# Nanobody design against UPF0102 protein A2Z12_06245

Target, UPF0102 protein A2Z12_06245 from unclassified Actinomycetota: MQASRRHLGAVGESVALGFLSRRGARLVARNLACPCGEIDLLVSVDGLLVAVEVKTRVGGDPADQFTVAKQRAMREAAASLHPRPDRVDLVTVRFDRSGATMRWIRSVL

Starting nanobody, numbered sequentially along the chain: DVQLQESGGGLVQAGGSLRLSCAASGSILSLNLAGWWRQAPGKEREFVARIDSGGYTKLADSVKGRFTISIDSAENTLALQMNRLKPEDTAVYYCFAIKQKLYWGQGTQVTVSS

Structure prediction before any mutation:
């Protein structure tokens, strides 16, 4: 169970990165440690430095996992980073029988 | 780990130019993001310029048109060309880079006299 959650999260991040890369993002860092937390993906897109939270779920809506507590933690992690990100985005990865569905939700904080 | 060392700082008259260099211990081209920030006495640190692995650059509004950031792959350095310097540009300039984590240099002093 714990190994499955780690594997799902890692697969979700790789899928999200591929999705973002095809849309013009360049990876800056993955799982970047900050003074006040960790950022799943840090990317450069259209001259902006963007912190991206990735939420992954099988069957259900991954956006349900972007709770108020997680939003607060993400805000604190992003604010503690130098250089400070210009924006915080969410990418959701939903796995089902037909494959993966990605949504890129810009400026979620 | 990446080690960064700045050079090229000094004293210059207003209107003059300086070129800062940042040497990296590994290949500069392997960095995902590199750039410069600065801090003047009694002020908060300020973003100056950055360049990503695709060559896309961004400069702070306060230095646009005067500063240029580039990678010199032959010298394995990150460069900041600073033209039309103003006394307000006086600060310690720090190189930074991101690969797997954030790395900082020790800084080089730039002083612009009137």
């Amino acid at each position: 169970m714990q190994a499955s959650r780690r594997h799902l999260g890692a697969v979700g991040e790789s899928v999200a990165l591929g999705f973002l890369s095809r849309r013009g993002a360049r990876l800056v860092a993955r799982n970047l440690a900050c003074p006040c937390g960790e950022i799943d993906l840090l990317v450069s897109v259209d001259g902006l430095l963007v912190a991206v939270e990735v939420k992954t779920r099988v069957g259900g809506d991954p956006a349900d996992q972007f709770t108020v507590a997680k939003q607060r933690a993400m805000r604190e992690a992003a604010a503690s980073l130098h250089p400070r990100p210009d924006r915080v985005d969410l990418v959701t990865v939903r796995f089902d029988r037909s494959g993966a569905t990605m949504r890129w939700i810009r400026s979620v904080l | 780990d990446v080690q960064l060392q700045e050079s090229g700082g000094g004293l210059v008259q207003a209107g003059g130019s300086l070129r800062l260099s940042c040497a990296a211990s590994g290949s500069i081209l392997s960095l995902n993001l590199a750039g410069w920030w600065r801090q003047a006495p009694g002020k908060e640190r300020e973003f100056v310029a950055r360049i990503d692995s695709g060559g896309y650059t961004k400069l702070a509004d306060s230095v646009k048109g005067r500063f240029t950031i580039s990678i010199d792959s032959a010298e394995n350095t990150l460069a900041l060309q600073m033209n039309r310097l103003k006394p307000e540009d006086t600060a310690v300039y720090y190189c930074f880079a991101i690969k797997q984590k954030l790395y900082w240099g020790q800084g080089t002093q730039v002083t612009v006299s009137s």

None of these binders has been made or tested, and all structures and binding effects are predictions.

Round 1. F96N and L102E, both in CDR3, make predicted binding far stronger. F96 lay against target P83, whereas N96 hydrogen-bonds to the backbone of target H82. L102 only rested on H82, but E102 hydrogen-bonds to both its backbone and its side chain while touching target L81 too. Binder W37 now meets target P83, and binder I98 moves from target V28 to L32 and L42. This target loop seems to favor polar partners, though the two changes cannot be credited separately. Both are kept, and this design becomes the reference.

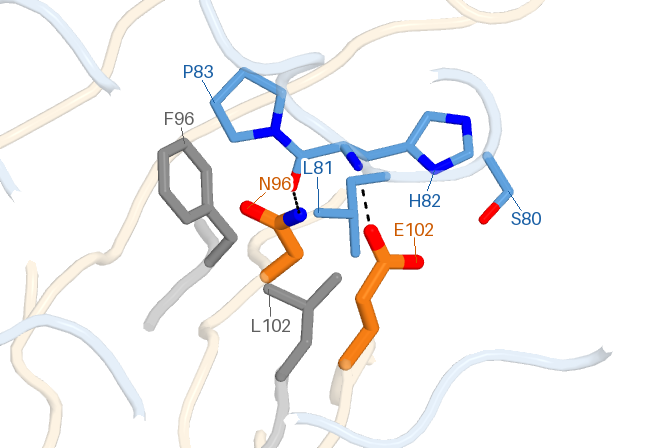
L102E and F96N beside target S80, L81, H82 and P83, with old side chains in gray, new ones in orange and target residues in blue. In every panel, a dashed line is a polar contact in that particular model; only those that persist from model to model count as bonds in the text.

Round 2. With N96D and I98A in CDR3, the design ranks far worse and has no reliable pose. Aspartate lacks the amide hydrogens that N96 may donate to the backbone of target H82. Alanine offers little of the hydrophobic surface that I98 sets against target L32 and L42. Either loss could be responsible, and the reference stands.

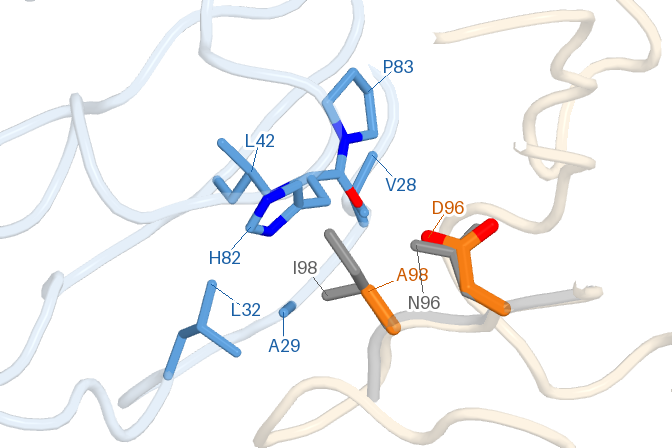
I98A and N96D overlaid on the reference pose, with target V28, A29, L32, L42, H82 and P83.

Round 3. S53T and K58Y in CDR2 are predicted to destabilize the complex greatly, leaving its arrangement uncertain. S53 only grazes target R26 in the reference, while K58 forms a salt bridge with target D86. Tyrosine cannot supply that positive charge, but the added branch at 53 may also matter. Neither change is kept.

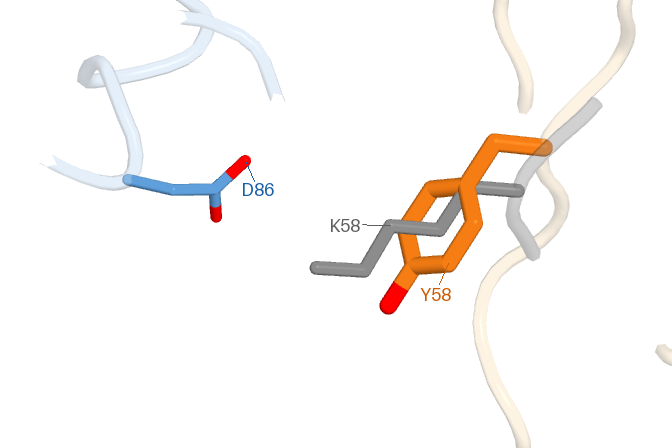
K58Y beside target D86.

Round 4. S53N in CDR2 and E102T in CDR3 come out far behind in the prediction. N53 makes fuller contact with target R26 than serine does, but T102 merely brushes target L32 and H82, without glutamate's hydrogen bonds. Binder I98 slips back to target V28, and binder Q100 loses its backbone hydrogen bond with target A33. A loosened CDR3 plausibly outweighs any gain at R26, and the pair is dropped.

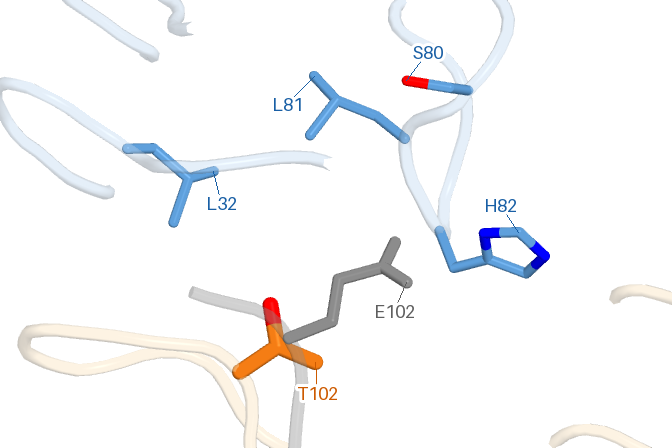
E102T with target L32, S80, L81 and H82.

Round 5. D52Q in CDR2 and K99R in CDR3 leave predicted binding about the same. Q52 keeps the hydrogen bond that D52 makes to target S44, and R99, like the lysine, only skims target A29 and L32. The backbone of binder S53 gains a hydrogen bond to target S44, while binder I98 loses target L42. A neutral polar side chain appears workable at 52, but the reference is unchanged.

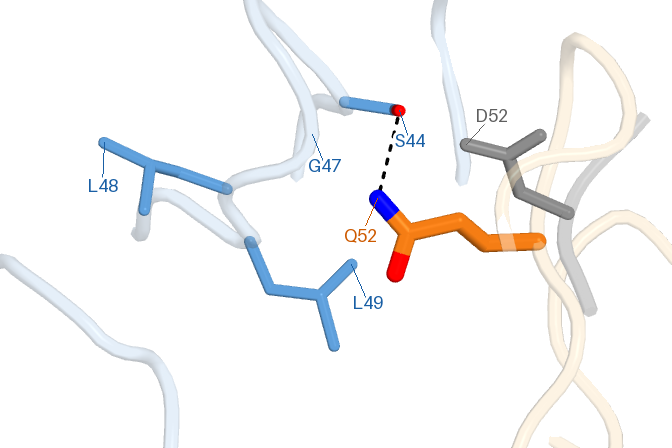
D52Q with target S44, G47, L48 and L49.

Round 6. R50V in CDR2 with E102L in CDR3 is expected to give a much weaker binder, and no convincing pose emerges. R50 lies on target P83 and pairs with target D86, while valine is short and uncharged. Leucine at 102 cannot reproduce glutamate's hydrogen bonds to target H82. The two effects cannot be separated, and both changes are discarded.

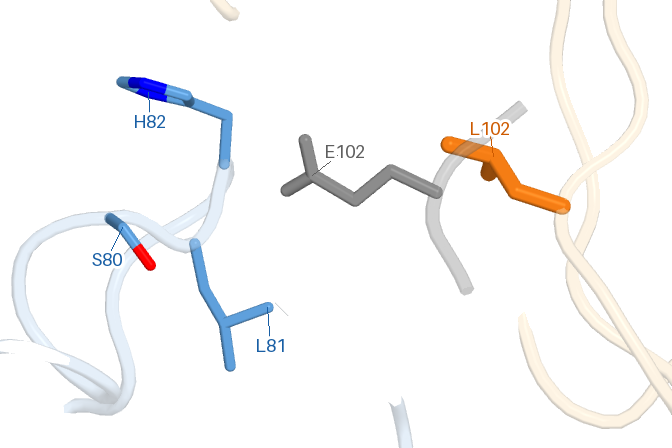
E102L beside target S80, L81 and H82.

Round 7. E102S alone ranks far worse, with no dependable placement on the target, and is not kept. Serine can hydrogen-bond, but it is uncharged and probably too short to engage target L81 and H82 as E102 does. Together with the threonine and leucine variants, this suggests that the position needs both reach and polarity.

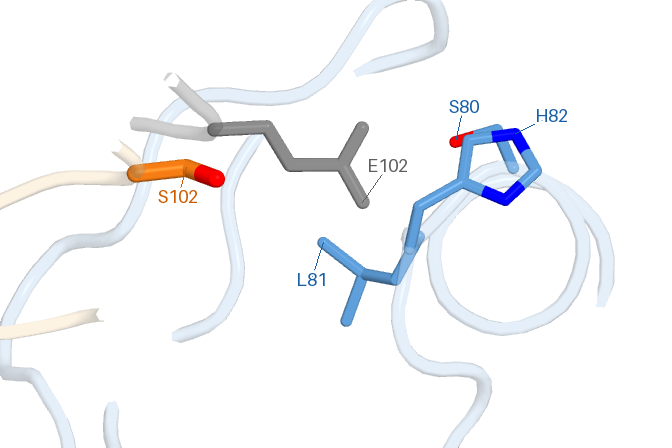
E102S beside target S80, L81 and H82.

Round 8. After D52Y in CDR2 and N96H in CDR3, predicted binding is far weaker. Y52 trades the hydrogen bond to target S44 for packing against S44 and V28. H96 keeps the backbone hydrogen bond to target H82 and also leans on that residue. However, the pose shifts, and binder L33, R50 and Y56 lose their contacts with target P83, D86 and G47, respectively. One or both rings may be too bulky, and the reference stays.

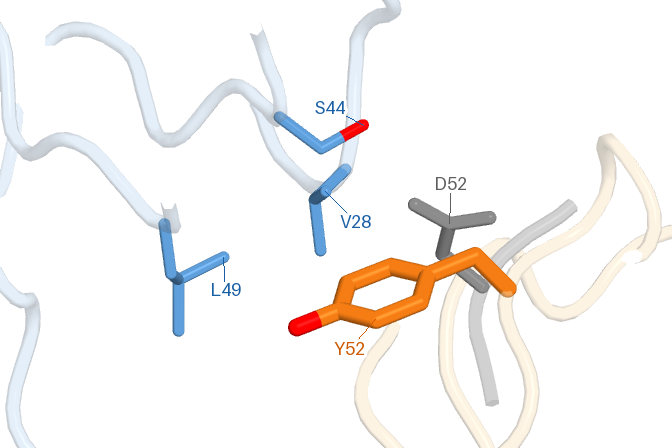
D52Y with target V28, S44 and L49.

Round 9. Q100G and E102S in CDR3 put the design far behind in the prediction, without a settled pose. Q100 bonds to target A33 backbone to backbone, which glycine could in principle also do. Since E102S alone already has a similarly large effect, little can be learned about position 100. Neither change is carried forward.

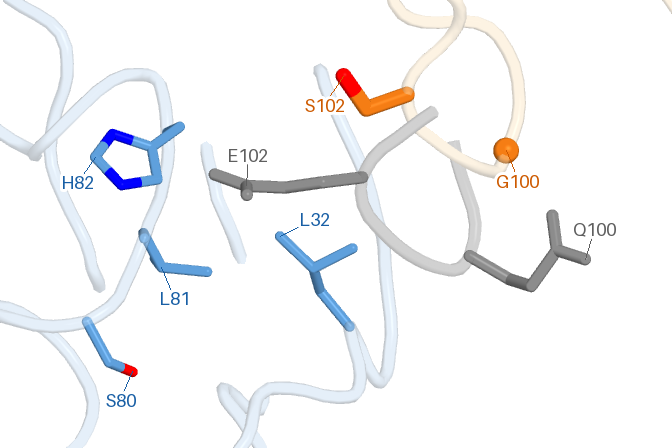
E102S and Q100G with target L32, S80, L81 and H82.

Round 10. D52N and G54N in CDR2 rank far worse, and the docking is unreliable. D52 hydrogen-bonds to target S44, and G54 sits at the edge of contact with target R26. Glutamine was tolerated at 52 in round 5, so lost charge alone is an unlikely explanation. A side chain at 54 might crowd R26 or strain the loop, although that change is not isolated. Both are set aside.

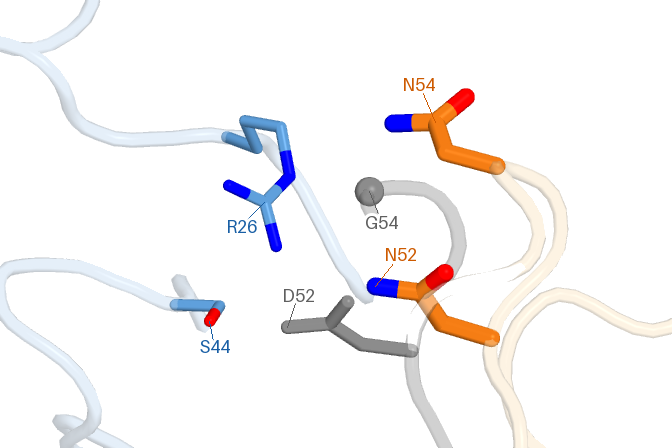
D52N and G54N near target R26 and S44.

Round 11. N32G and L33R in CDR1 are predicted to destabilize the complex severely, and no clear binding mode remains. In the reference, N32 touches target V28 and hydrogen-bonds to its backbone, while L33 sits among target V28, L49 and P83. Glycine removes the first side chain, and arginine brings a charge to a hydrophobic patch. The reference holds.

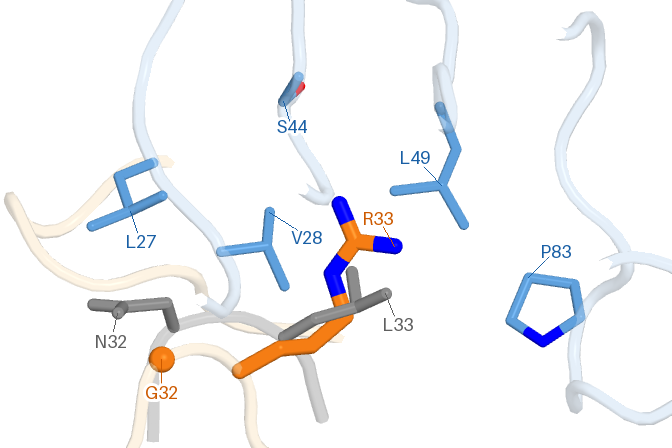
L33R and N32G with target L27, V28, S44, L49 and P83.

Round 12. N32G by itself ranks better and becomes the reference. G32 has only marginal contact with target V28 and lacks asparagine's hydrogen bond. Binder L33 also loses V28, and binder K58 loses its salt bridge with target D86, so the contacts do not explain the gain. The result does point to L33R as the likely source of the loss in round 11.

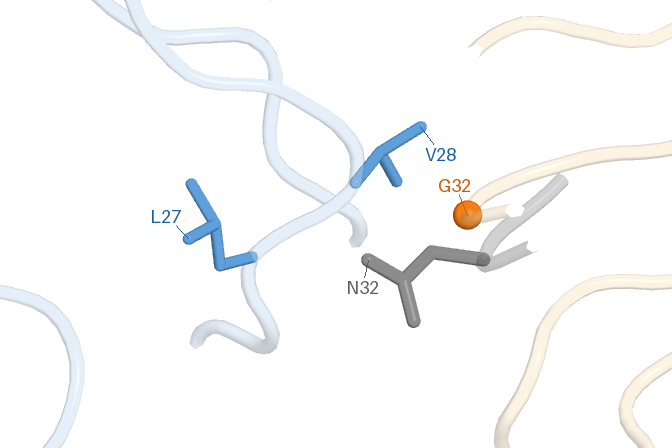
N32G beside target L27 and V28.

Round 13. L29D in CDR1 and R50Y in CDR2 come out ahead in the prediction. Binder position 29 has no lasting target contact with either side chain. R50, which by now has no salt bridge, rests on target P83, and Y50 does the same with an aromatic ring, a common partner for proline. Binder K58 regains target D86, and binder L33 exchanges target P83 for V28. Y50 is the more direct candidate for the gain, but it is not isolated. Both changes enter the reference.

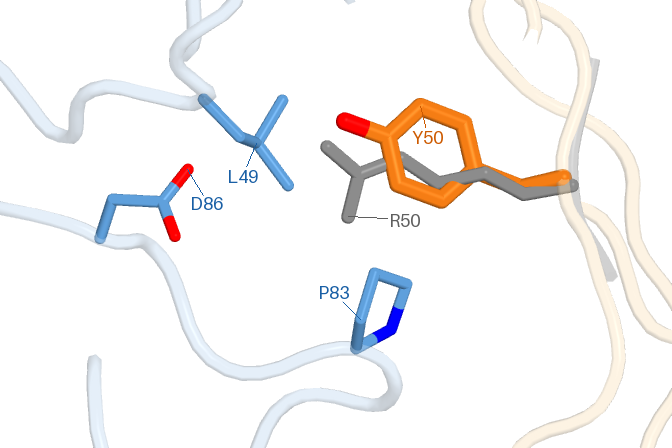
R50Y with target L49, P83 and D86.

Round 14. Y50R and D52Y in CDR2 make predicted binding much weaker, with no trustworthy pose. The first undoes the tyrosine contact with target P83. The second removes an aspartate that now forms a salt bridge with target R26 as well as its hydrogen bond to target S44. As in round 8, tyrosine may fit this polar site poorly, though again it has a companion change. The pair is dropped.

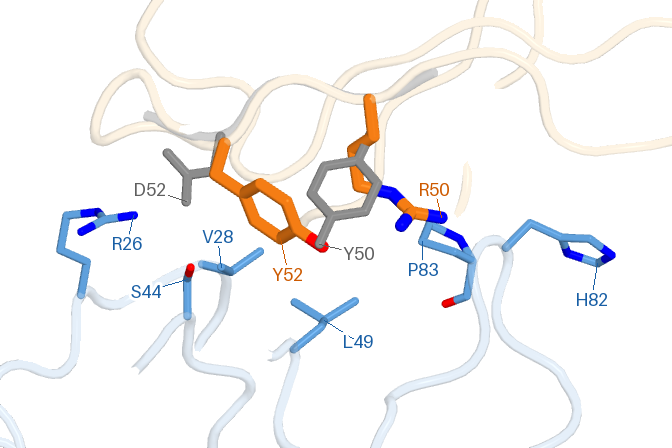
D52Y and Y50R overlaid on the reference pose, with target R26, V28, S44, L49, H82 and P83.

Round 15. With L31F in CDR1 and Y56F in CDR2, the design ranks about the same. Neither residue at 31 makes steady contact with the target. F56 still covers target G47 but lacks the hydroxyl that lets Y56 hydrogen-bond to its backbone. The reference is retained.

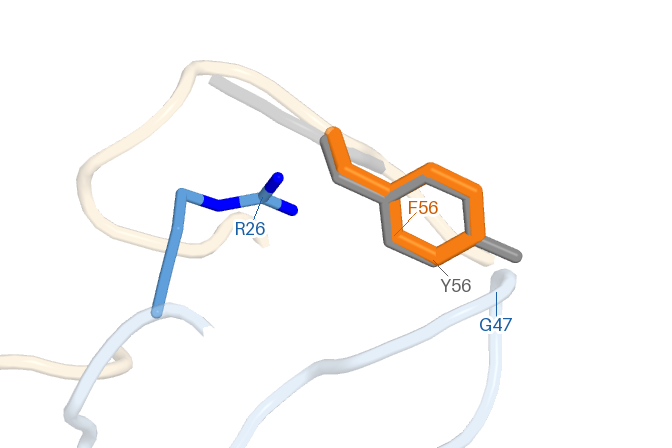
Y56F near target R26 and G47.

Round 16. Y56F and T57I in CDR2 come out level in the prediction. The ring at 56 again stays on target G47 without the hydrogen bond, and position 57 has no stable target contact before or after. Binder L33 picks up target P83 with no evident benefit, and neither change is kept.

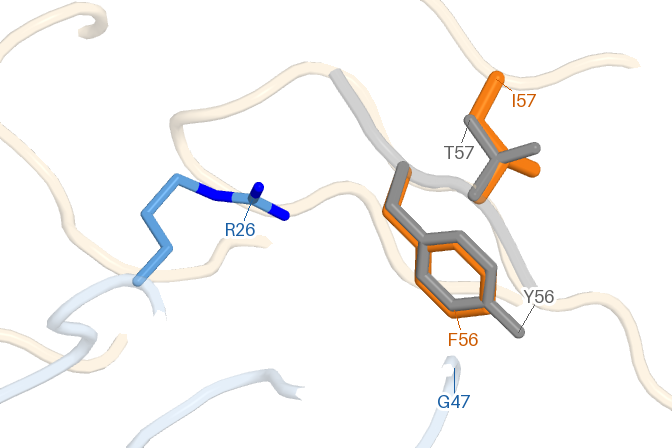
Y56F and T57I with target R26 and G47.

Round 17. Y56F alone leaves predicted binding essentially unchanged, and Y56 stays. Contact with target G47 survives while the hydrogen bond goes, confirming that the hydroxyl adds little in the prediction.

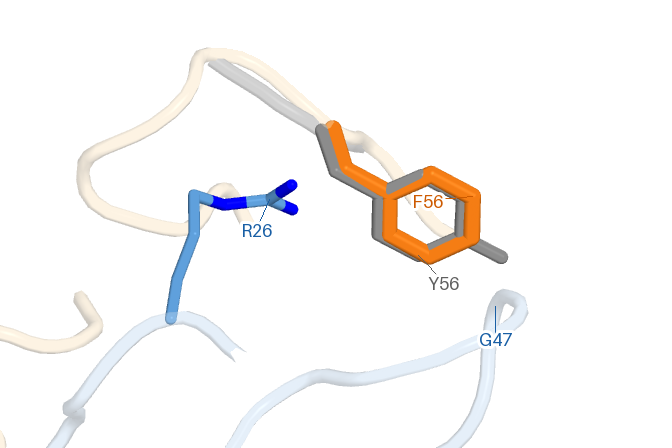
Y56F beside target R26 and G47.

The best design overall is the reference from round 13, carrying L29D, N32G, R50Y, F96N and L102E. It ranks far better than the start, and its interface is predicted with confidence.

Final nanobody: DVQLQESGGGLVQAGGSLRLSCAASGSIDSLGLAGWWRQAPGKEREFVAYIDSGGYTKLADSVKGRFTISIDSAENTLALQMNRLKPEDTAVYYCNAIKQKEYWGQGTQVTVSS

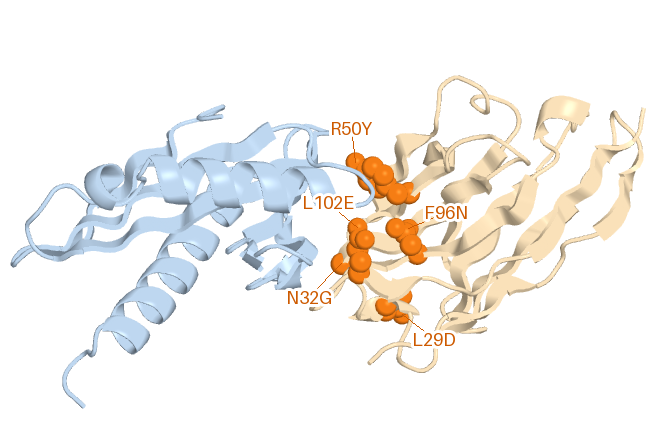
The whole final complex, with the target in pale blue, the binder in pale orange and side chains that differ from the start as orange spheres.

Against this target, the predictions favor a polar grip on the L81–P83 loop, flanked by hydrophobic contacts. The clearest preference is a long, acidic side chain at binder 102, where glutamate bonds to target H82. Binder N96 adds a backbone hydrogen bond there, and framework W37 and W104 pack alongside. Nonpolar residues appear to suit binder 33, facing target V28 and L49, and binder 98, facing target L32 and L42.

In CDR2, the favored design sets tyrosine at 50 against target P83, a polar residue at 52 toward target S44 and R26, and lysine at 58 opposite target D86. Either tyrosine or phenylalanine serves at 56, over target G47. In CDR1, glycine is preferred to asparagine at 32.

The predictions argue against serine at binder 102 and, less directly, a charge at 33. Evidence from paired changes alone also cautions against threonine or leucine at 102, aspartate or histidine at 96, alanine at 98, valine at 50, tyrosine at 52 or 58, and added bulk at 53 or 54.